Scientist: Here are the two chains. The target is an AcrR family transcriptional regulator from Pseudomonadota, possibly just one domain of it: MTTSTLKKPRAAKARPVEVRAGRPPKELAGEVDARILEAARKLFLQRGFEGASIDEIAEVARSGKRTIYARFRDKRALFTEVVTRDILSRIAEFKADPPVGATIEERLTSVASTLLHWGFDADRIGLMRLAIAEAHRFPDLAANVNRRARALSTELGIHLLRELTQSDELGKLPAFAPEQLPTTARMFLDVIAVPMLLRALFEVDLKALDPEIDAHVARGVAFFVAACRTGWVENPKP
Scientist: The binder is a nanobody, and this is the starting design, our first baseline: QVQLQESGGGLVQPGGSLRLSCAASGTPLSRDNTGWYRQAPGKERELVASIITSTIIFYAESVEGRFTISRDNVKNTLYLQMNSLKPEDTAMYYCRDRIQKSWGQGTQVTVSS

Folding the sequences together gives this model.
């Protein structure tokens, strides 16, 4: 056992938190899904969307093709779940280790910095590039990935903003009212993440972006807070 | 990936000082969101000090003015200088790199007469 962190004392079968089937000795349903999604992630990155076959994914996952189709309607659905699994794990990480700071600005800065450093993961960027590259041939794939990623990211943003502003005067502003919070969360994420994500999609060396993160975050957080205080954040009209 | 090892703990009298070190290996410490936590017996782990960004440093109210967090990028080491130690500072102290999702093993600080 080579664990060197406080996470060392896990159960003998070290697995992510998953839905349990409650049927020993049978493997839990969530553990099967995790194996399938990990195998799919590797093969999508190695072979592209078209080049990755369900047969090979089944083989690498040590699962059957029928088992995969019982859980994932088709290869497009599988790809969408691979991409969105990462967002769910980030949500869990933020819940387990909340942002730090004495003031709301400091806590927002901690969140923004964390999101950007995590977001510039080579595998994550690679999967996004695949979805974009296949958009012409598989329009529903790109649209579904984007829709699911935006929905989950908005949910994360709502959670973070609610927690961060709970005891702060900022949270009393109209921008943080329950009906406004989804829009406000989207604006926070769009100001902080989207410009740097676009840069990352074109960069060969993602580490080249690291020196820019602090300045970008400082400006983005300041802009977001100022917008919330002046009341410029409103529900969009249809 | 990053491996964090704390050192510098020990037994010290009230009013004394200790300097904790957290050496990183494998990969460099993250520039942002690195810090120190502590856990006293029977209590939850709490944040003590953190470098949020290169210009923003957080200290818990209970240690502000007495503790100083710093880092040496050449040695790839995070420090916690602890002055005017009190019995309430007795705890296991842990180094944390939030970006790399890594904890150190901890070093014990005991403040007693």
């Amino acid at each position: 056992m080579t664990t060197s962190t406080l996470k060392k004392p896990r159960a003998a079968k070290a697995r992510p938190v998953e839905v349990r089937a409650g049927r020993p000795p049978k493997e839990l349903a969530g553990e099967v899904d995790a194996r399938i999604l990990e195998a799919a992630r590797k093969l999508f990155l190695q072979r592209g969307f078209e080049g990755a076959s369900i047969d090979e994914i089944a083989e690498v996952a040590r699962s059957g093709k029928r088992t995969i189709y019982a859980r994932f309607r088709d290869k497009r659905a599988l790809f969408t779940e691979v991409v969105t699994r990462d967002i769910l794990s980030r949500i869990a990480e933020f819940k387990a280790d909340p942002p730090v700071g004495a003031t709301i600005e400091e806590r927002l800065t901690s969140v923004a910095s964390t999101l950007l450093h995590w977001g510039f993961d080579a595998d994550r960027i690679g999967l996004m590039r695949l979805a974009i590259a296949e958009a012409h041939r598989f329009p529903d794939l790109a649209a579904n990935v984007n829709r699911r990623a935006r929905a989950l990211s908005t949910e994360l943003g709502i959670h973070l903003l609610r927690e961060l502003t709970q005891s702060d005067e900022l949270g009393k502003l109209p921008a943080f009212a329950p009906e406004q919070l989804p829009t406000t969360a989207r604006m926070f994420l769009d100001v902080i993440a989207v410009p740097m994500l676009l840069r990352a999609l074109f960069e060969v060396d993602l580490k080249a972006l690291d020196p820019e993160i602090d300045a970008h975050v400082a400006r983005g957080v300041a802009f977001f807070v100022a917008a919330c205080r002046t009341g410029w954040v409103e529900n969009p009209k249809p | 990936q990053v491996q964090l090892q704390e050192s510098g703990g020990g037994l010290v009298q009230p009013g004394g000082s200790l300097r904790l070190s957290c050496a990183a290996s494998g990969t460099p410490l993250s520039r942002d969101n690195t810090g120190w936590y502590r856990q006293a017996p029977g209590k939850e782990r709490e944040l003590v000090a953190s470098i949020i960004t290169s210009t923003i440093i957080f200290y818990a109210e209970s240690v502000e003015g007495r503790f100083t967090i710093s880092r040496d990028n050449v040695k790839n080491t995070l420090y916690l200088q602890m002055n005017s130690l009190k019995p309430e500072d007795t705890a296991m102290y842990y180094c944390r790199d939030r970006i790399q999702k890594s904890w150190g093993q901890g070093t014990q600080v005991t403040v007693s007469s």
Scientist: How does it sit?

Colleague: Residue numbers simply count along each chain, not by an antibody scheme. The binder covers target helix residues between E93 and W118, the loop D97 to A102, and D214 on another helix. In CDR1, R31 pairs with D214 and D32 hydrogen-bonds to S113 and H117, though D32 also sits near the like-charged D214. N33 bonds to S110 and S113. In CDR2, I52, I56 and F58 pack along V100, G101, A102, E106, T109 and S110, beside framework L47 on V100, while S54 bonds to D214. In CDR3, R96 and R98 form salt bridges with D97, I99 packs on T114 and H117, and K101 lies on E93 and W118. All of this, including every gain or loss in binding we discuss, is a model's computed expectation; nobody has observed it in an experiment.

Scientist: The first candidate has four changes: D32R, I52Q, I56E and R98H. They replace the acid near S113 and H117, two greasy CDR2 contacts, and the arginine on D97. Do they favour or disfavour binding?

Colleague: They disfavour it, by a large predicted margin, and the baseline stays. The model no longer finds a placement it trusts, so there are no new contacts to read. One likely reason is that Q52 and E56 put polar or charged groups where the isoleucines packed. The four changes can't be separated.

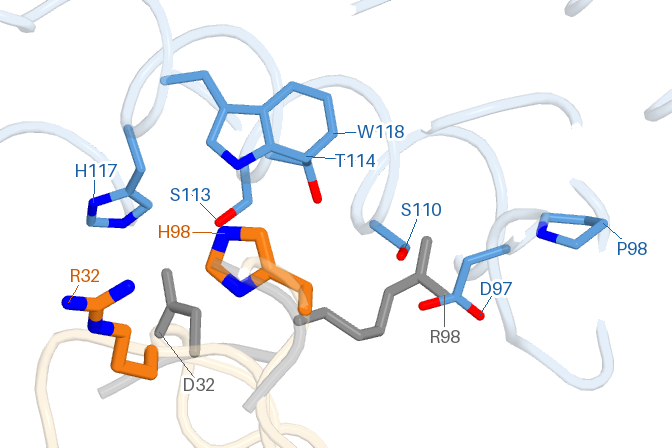
Close-up of R98H and D32R, old side chains gray, new ones orange and target residues blue, including D97, S113 and H117; the variant is laid onto the earlier design's pose. The close-ups each come from a single predicted structure, whose polar contacts are dashed; the text goes by what most predictions agree on, which may be fewer bonds.

Scientist: Next is a single change, T53Y. T53 only grazes T109 and D214. How would you describe its impact on binding?

Colleague: Negative, most likely, and strongly so, though T53 does little itself. The predicted interface loses its definition, and the baseline is kept. Tyrosine is far bulkier than threonine, so crowding is a plausible cause.

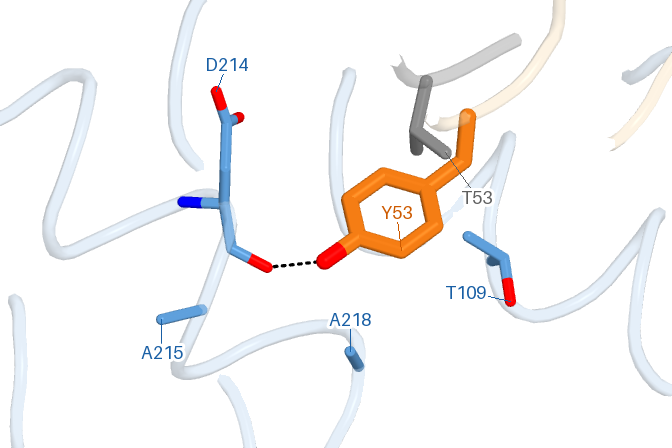
Close-up of T53Y, with target residues T109, D214, A215 and A218.

Scientist: Then I52N, S54R, I56R and R98N together. I52 packs on V100 and S110, I56 on E106 and T109, S54 bonds to D214, and R98 holds D97. How does this candidate stack up against the baseline?

Colleague: Far behind it, by prediction, so none of the four is adopted. Again no reliable arrangement emerges. R54 and R56 bring positive charge near acids D214 and E106, but that evidently doesn't make up for the rest. Losing both isoleucines and the R98 charge probably hurts, in shares we can't assign.

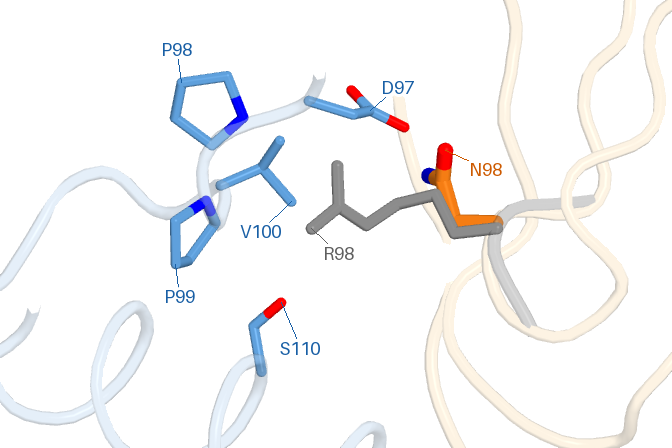
Close-up of R98N, with target residues D97, P98, P99, V100 and S110; the variant is laid onto the earlier design's pose.

Scientist: Now I56M with I57L. I56 lies on E106 and T109; I57 has no steady contact. Would this bind the target weaker than the baseline, or stronger?

Colleague: Stronger, most likely, so both changes carry forward. M56 keeps the packing on E106 and T109, and L57 just reaches E106. Elsewhere, D32 now packs on H117 and I99 on W118. Methionine is flexible and still apolar, which may suit this surface, but the pair was tried together.

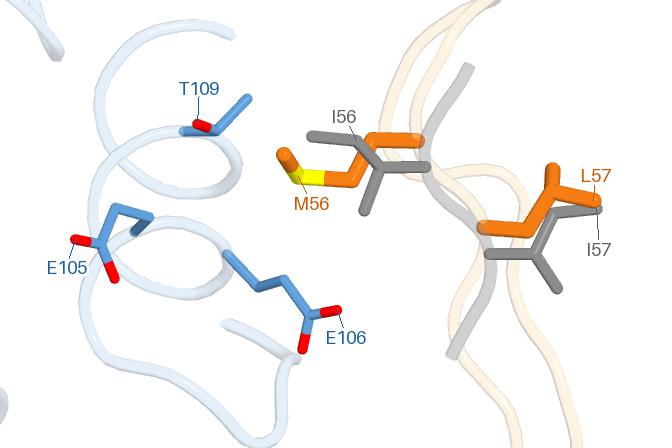
Close-up of I56M and I57L, with target residues E105, E106 and T109.

Scientist: On that baseline, N33L and F58Y. N33 hydrogen-bonds to S110 and S113; F58 packs on G101 and A102. Would you expect the pair to help, hurt or leave binding as it is?

Colleague: To help: the predicted binding is better, and both changes join the baseline. L33 packs on S110 in place of the hydrogen bonds, and Y58 adds V100 to its loop contacts. The backbone of R98 gains a hydrogen bond to W118, while D32 loses its contacts with S113 and H117. The trade presumably pays because of the added apolar and aromatic packing, but neither change is isolated.

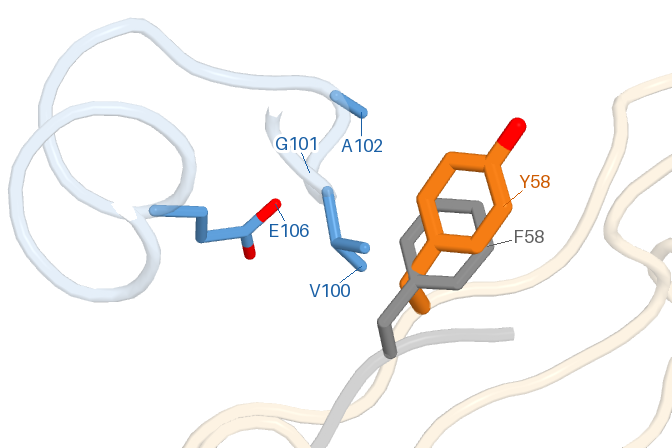
Close-up of F58Y, with target residues V100, G101, A102 and E106.

Scientist: Next, D32S, L33A, R96G and I99R. D32 sits near D214, L33 packs on S110, R96 pairs with D97, and I99 packs on H117 with a backbone bond to W118. Is this set likely to strengthen binding?

Colleague: No, it probably weakens it severely, and the baseline is unchanged. The model can't place the binder with any certainty. R96G removes a charge partner for D97, while L33A and I99R give up apolar surface; any of these could contribute.

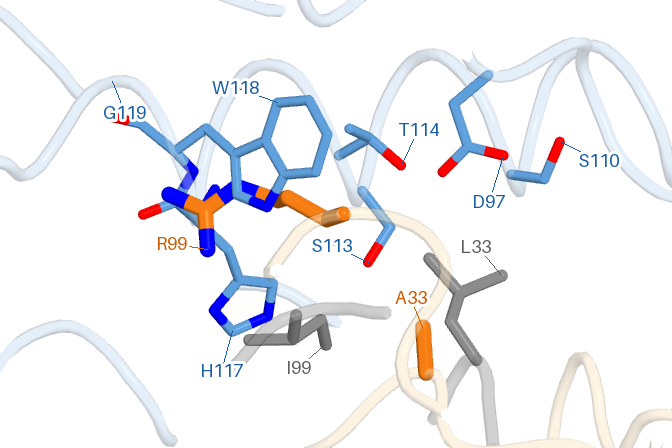
Close-up of I99R and L33A, with target residues including S110, H117 and W118; the variant is laid onto the earlier design's pose.

Scientist: What about I52H with I99L? I52 now packs on V100, E106, T109 and S110; I99 is on H117 and W118. Does the pair favour binding?

Colleague: It disfavours binding, by a wide predicted margin, so both isoleucines stay. No dependable interface is left to describe. I99L is a mild swap, whereas I52H puts a polar ring into an apolar contact, so the histidine is the likelier problem, though that isn't tested alone.

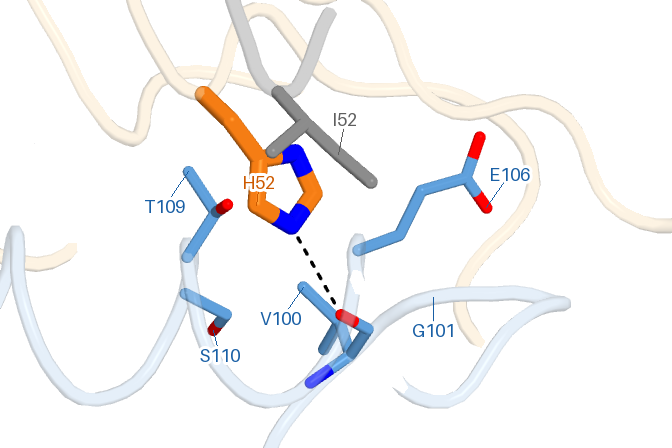
Close-up of I52H, with target residues V100, G101, E106, T109 and S110.

Scientist: Another four: L33Y, L57A, R96L and I99R. L33 packs on S110, L57 brushes E106, R96 pairs with D97, and I99 covers H117. What is the impact on binding?

Colleague: Negative, most likely, and large; the baseline holds. The binder's position becomes uncertain in the model. R96L swaps a charge facing D97 for a greasy chain, and that loss probably matters, but the other three changes may too.

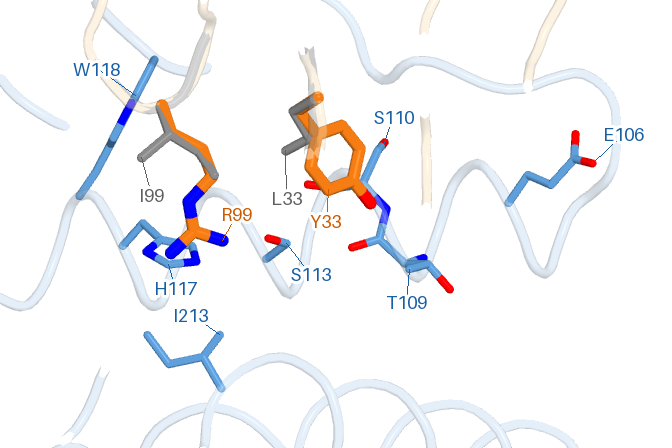
Close-up of L33Y and I99R, with target residues including S110, H117 and W118; the variant is laid onto the earlier design's pose.

Scientist: S50Y and I52L, then. S50 just touches V100, and I52 has its four packing partners. How does this candidate compare with the baseline?

Colleague: Behind it, by a plain predicted margin, so it isn't adopted. Y50 does pack on V100, but L52 keeps only V100 and E106, losing T109 and S110. Leucine is as greasy as isoleucine but differently shaped, so fit may be the issue, with Y50 as a possible accomplice.

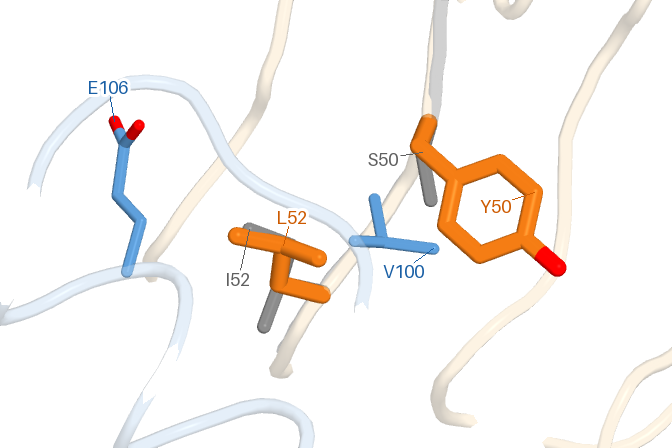
Close-up of I52L and S50Y, with target residues V100 and E106; the old binder is laid onto the new pose.

Scientist: Y58L and K101G next. Y58 packs on V100, G101 and A102; K101 pairs with E93 and lies on W118. Weaker or stronger than the baseline?

Colleague: Weaker, most likely, and the baseline remains. The whole pose shifts. L58 reaches V100 and E106 but leaves G101 and A102, and G101 of the binder touches nothing steadily. R31 gains a salt bridge with D210 and D32 regains S113 and H117, yet R98 loses its hydrogen bonds to T114 and W118. Glycine has no side chain to replace the lysine's charge, a probable part of the cost.

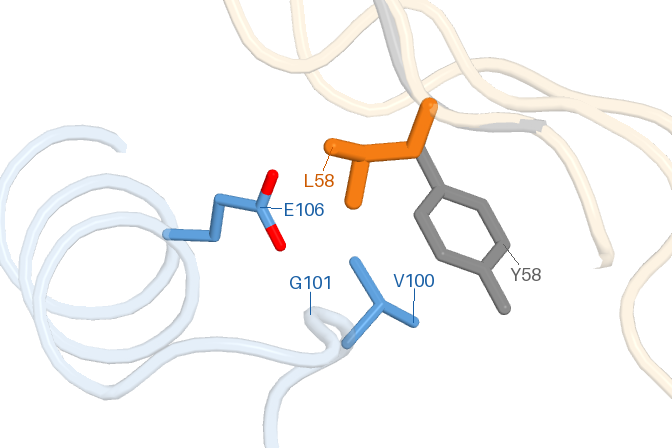
Close-up of Y58L, with target residues V100, G101 and E106; the old binder is laid onto the new pose.

Scientist: Now L57D and R98K. L57 grazes E106, while R98 bonds to D97, P98, T114 and W118. Would you expect a gain, a loss or no real change in binding?

Colleague: No real change: the prediction puts it about level, so the baseline isn't replaced. K98 keeps the salt bridge with D97 and the contacts with P98, T114 and W118, and D57 still only grazes E106. Lysine shares arginine's positive charge, which probably explains much of the tolerance.

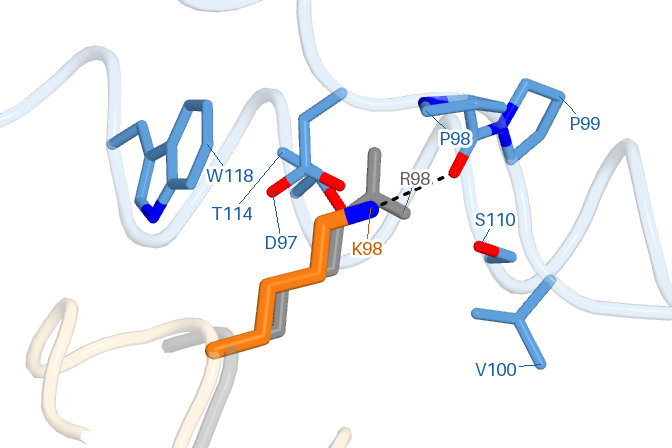
Close-up of R98K, with target residues including D97, P98, T114 and W118.

Scientist: A single change: D32N. D32 has no favourable contact now, just the like charge of D214 nearby. Is it likely to strengthen binding?

Colleague: Yes, likely, and N32 enters the baseline. It hydrogen-bonds to D214. Asparagine is neutral, so the repulsion between two acids presumably disappears, and here no other change shares the credit.

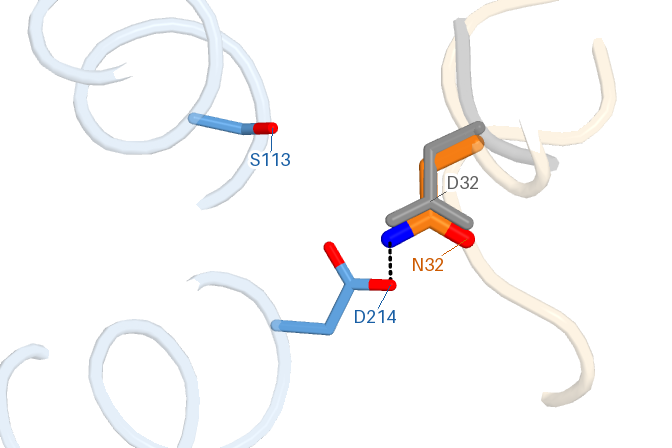
Close-up of D32N, with target residues S113 and D214.

Scientist: I52L returns, this time with K101M. I52 packs on V100, E106 and T109; K101 pairs with E93 and packs on W118. Does this favour binding?

Colleague: It disfavours binding, with a large predicted drop, so neither is kept. L52 only skims V100 and E106. M101 still packs on E93 and W118 but can't form the salt bridge. New hydrogen bonds from N32 to S113 and S54 to D214 don't compensate. Poorer packing at 52 and the missing charge at 101 are both plausible causes.

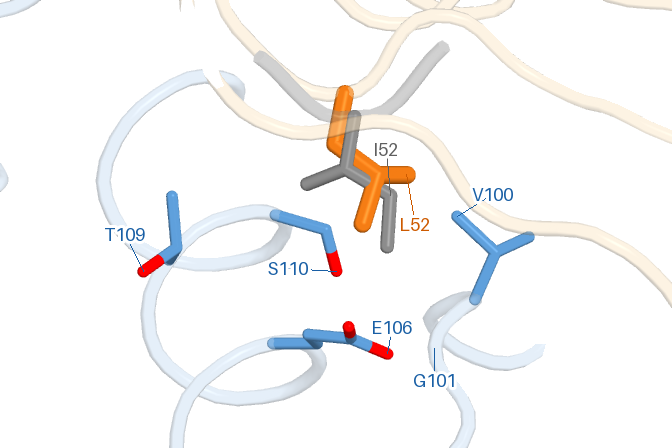
Close-up of I52L, with target residues V100, G101, E106, T109 and S110.

Scientist: Four changes at the margins: L29F, R31S, S54P and Q100N. Only R31 comes near the target, lightly touching D214. What is their impact?

Colleague: Positive, most likely, and all four are carried forward. Their own contacts hardly change: S31 still just touches D214, and the others touch nothing steadily. N32 gains a hydrogen bond to S113, but the contacts don't really explain the predicted gain or say which change matters.

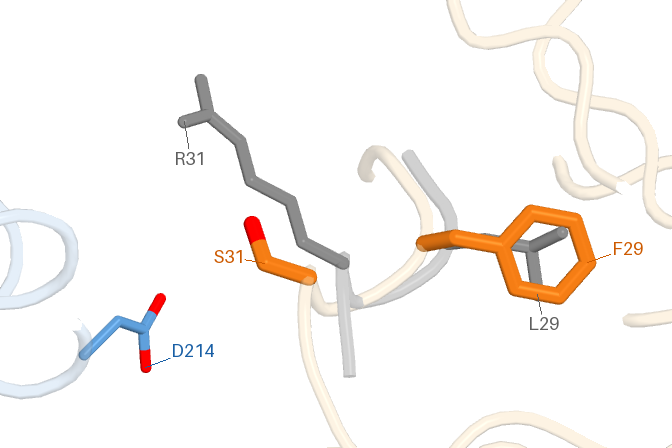
Close-up of R31S and L29F, with target residue D214.

Scientist: Then N32H, L33G, S50V and T53S. N32 bonds to S113, L33 packs on V100 and S110, and S50 and T53 brush V100 and T109. How does the candidate stack up?

Colleague: Well behind the baseline, in the model's estimate, so all four are dropped. No trustworthy pose survives. L33G strips away an apolar side chain that was packing, a likely contributor, but the set can't be untangled.

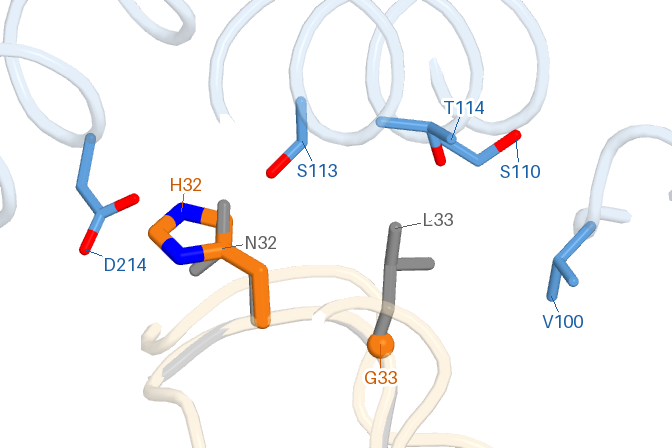
Close-up of N32H and L33G, with target residues V100, S110, S113, T114 and D214; the variant is laid onto the earlier design's pose.

Scientist: And L33A with R98T? L33 packs on V100 and S110; R98 pairs with D97 and also holds P98, T114 and W118. Is binding likely to strengthen?

Colleague: No, it probably weakens a great deal, and the baseline stands. A33 barely meets T114, and T98 only packs on D97. N32 bonding to D214 and I99 packing on T114 don't make up for it. Threonine has no charge to offer D97, and alanine is much smaller than leucine; both losses probably count.

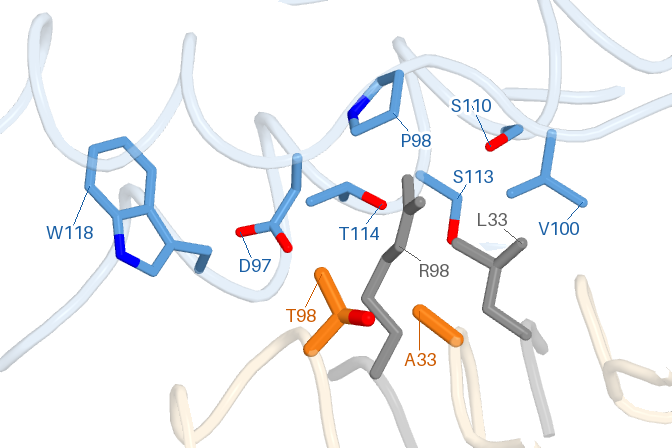
Close-up of R98T and L33A, with target residues including D97, V100, S110 and T114.

Scientist: So which design is the overall best?

Colleague: The baseline that came out of L29F, R31S, S54P and Q100N, which also carries N32, L33, M56, L57 and Y58. It is predicted to bind far better than the start, with a confidently modelled interface: QVQLQESGGGLVQPGGSLRLSCAASGTPFSSNLTGWYRQAPGKERELVASIITPTMLYYAESVEGRFTISRDNVKNTLYLQMNSLKPEDTAMYYCRDRINKSWGQGTQVTVSS

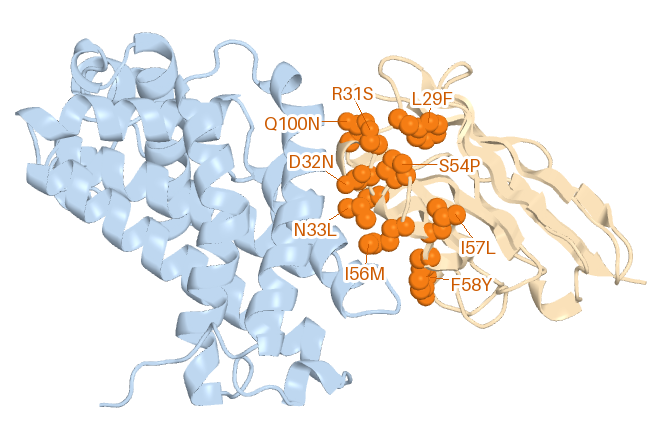
The whole final complex, target pale blue and binder pale orange, with the side chains that differ from the start as orange spheres.

Scientist: What does this target want from a binder?

Colleague: The predictions favor an apolar centre with charges at its edge. Position 52 wants isoleucine against V100, E106, T109 and S110: every set replacing it, even with leucine, fares worse. Position 33 does well with leucine, and 56 with methionine; the sets that put alanine, glycine or tyrosine at 33, or a charged residue at 56, fall behind. Tyrosine at 58 suits the V100 to A102 loop.

Around that, D97 wants positive charge. Keep arginine at 96 and arginine at 98, where lysine looks tolerable; uncharged replacements at either appear only in losing sets, as does histidine at 98. Lysine at 101 serves E93 and W118, and isoleucine at 99 serves H117 and W118.

Near D214, avoid an acid at 32: asparagine is better, one of only two changes tested alone. The other, T53Y, warns against bulk at 53. Most of the remaining lessons come from combined changes, so treat them as leanings, not rules.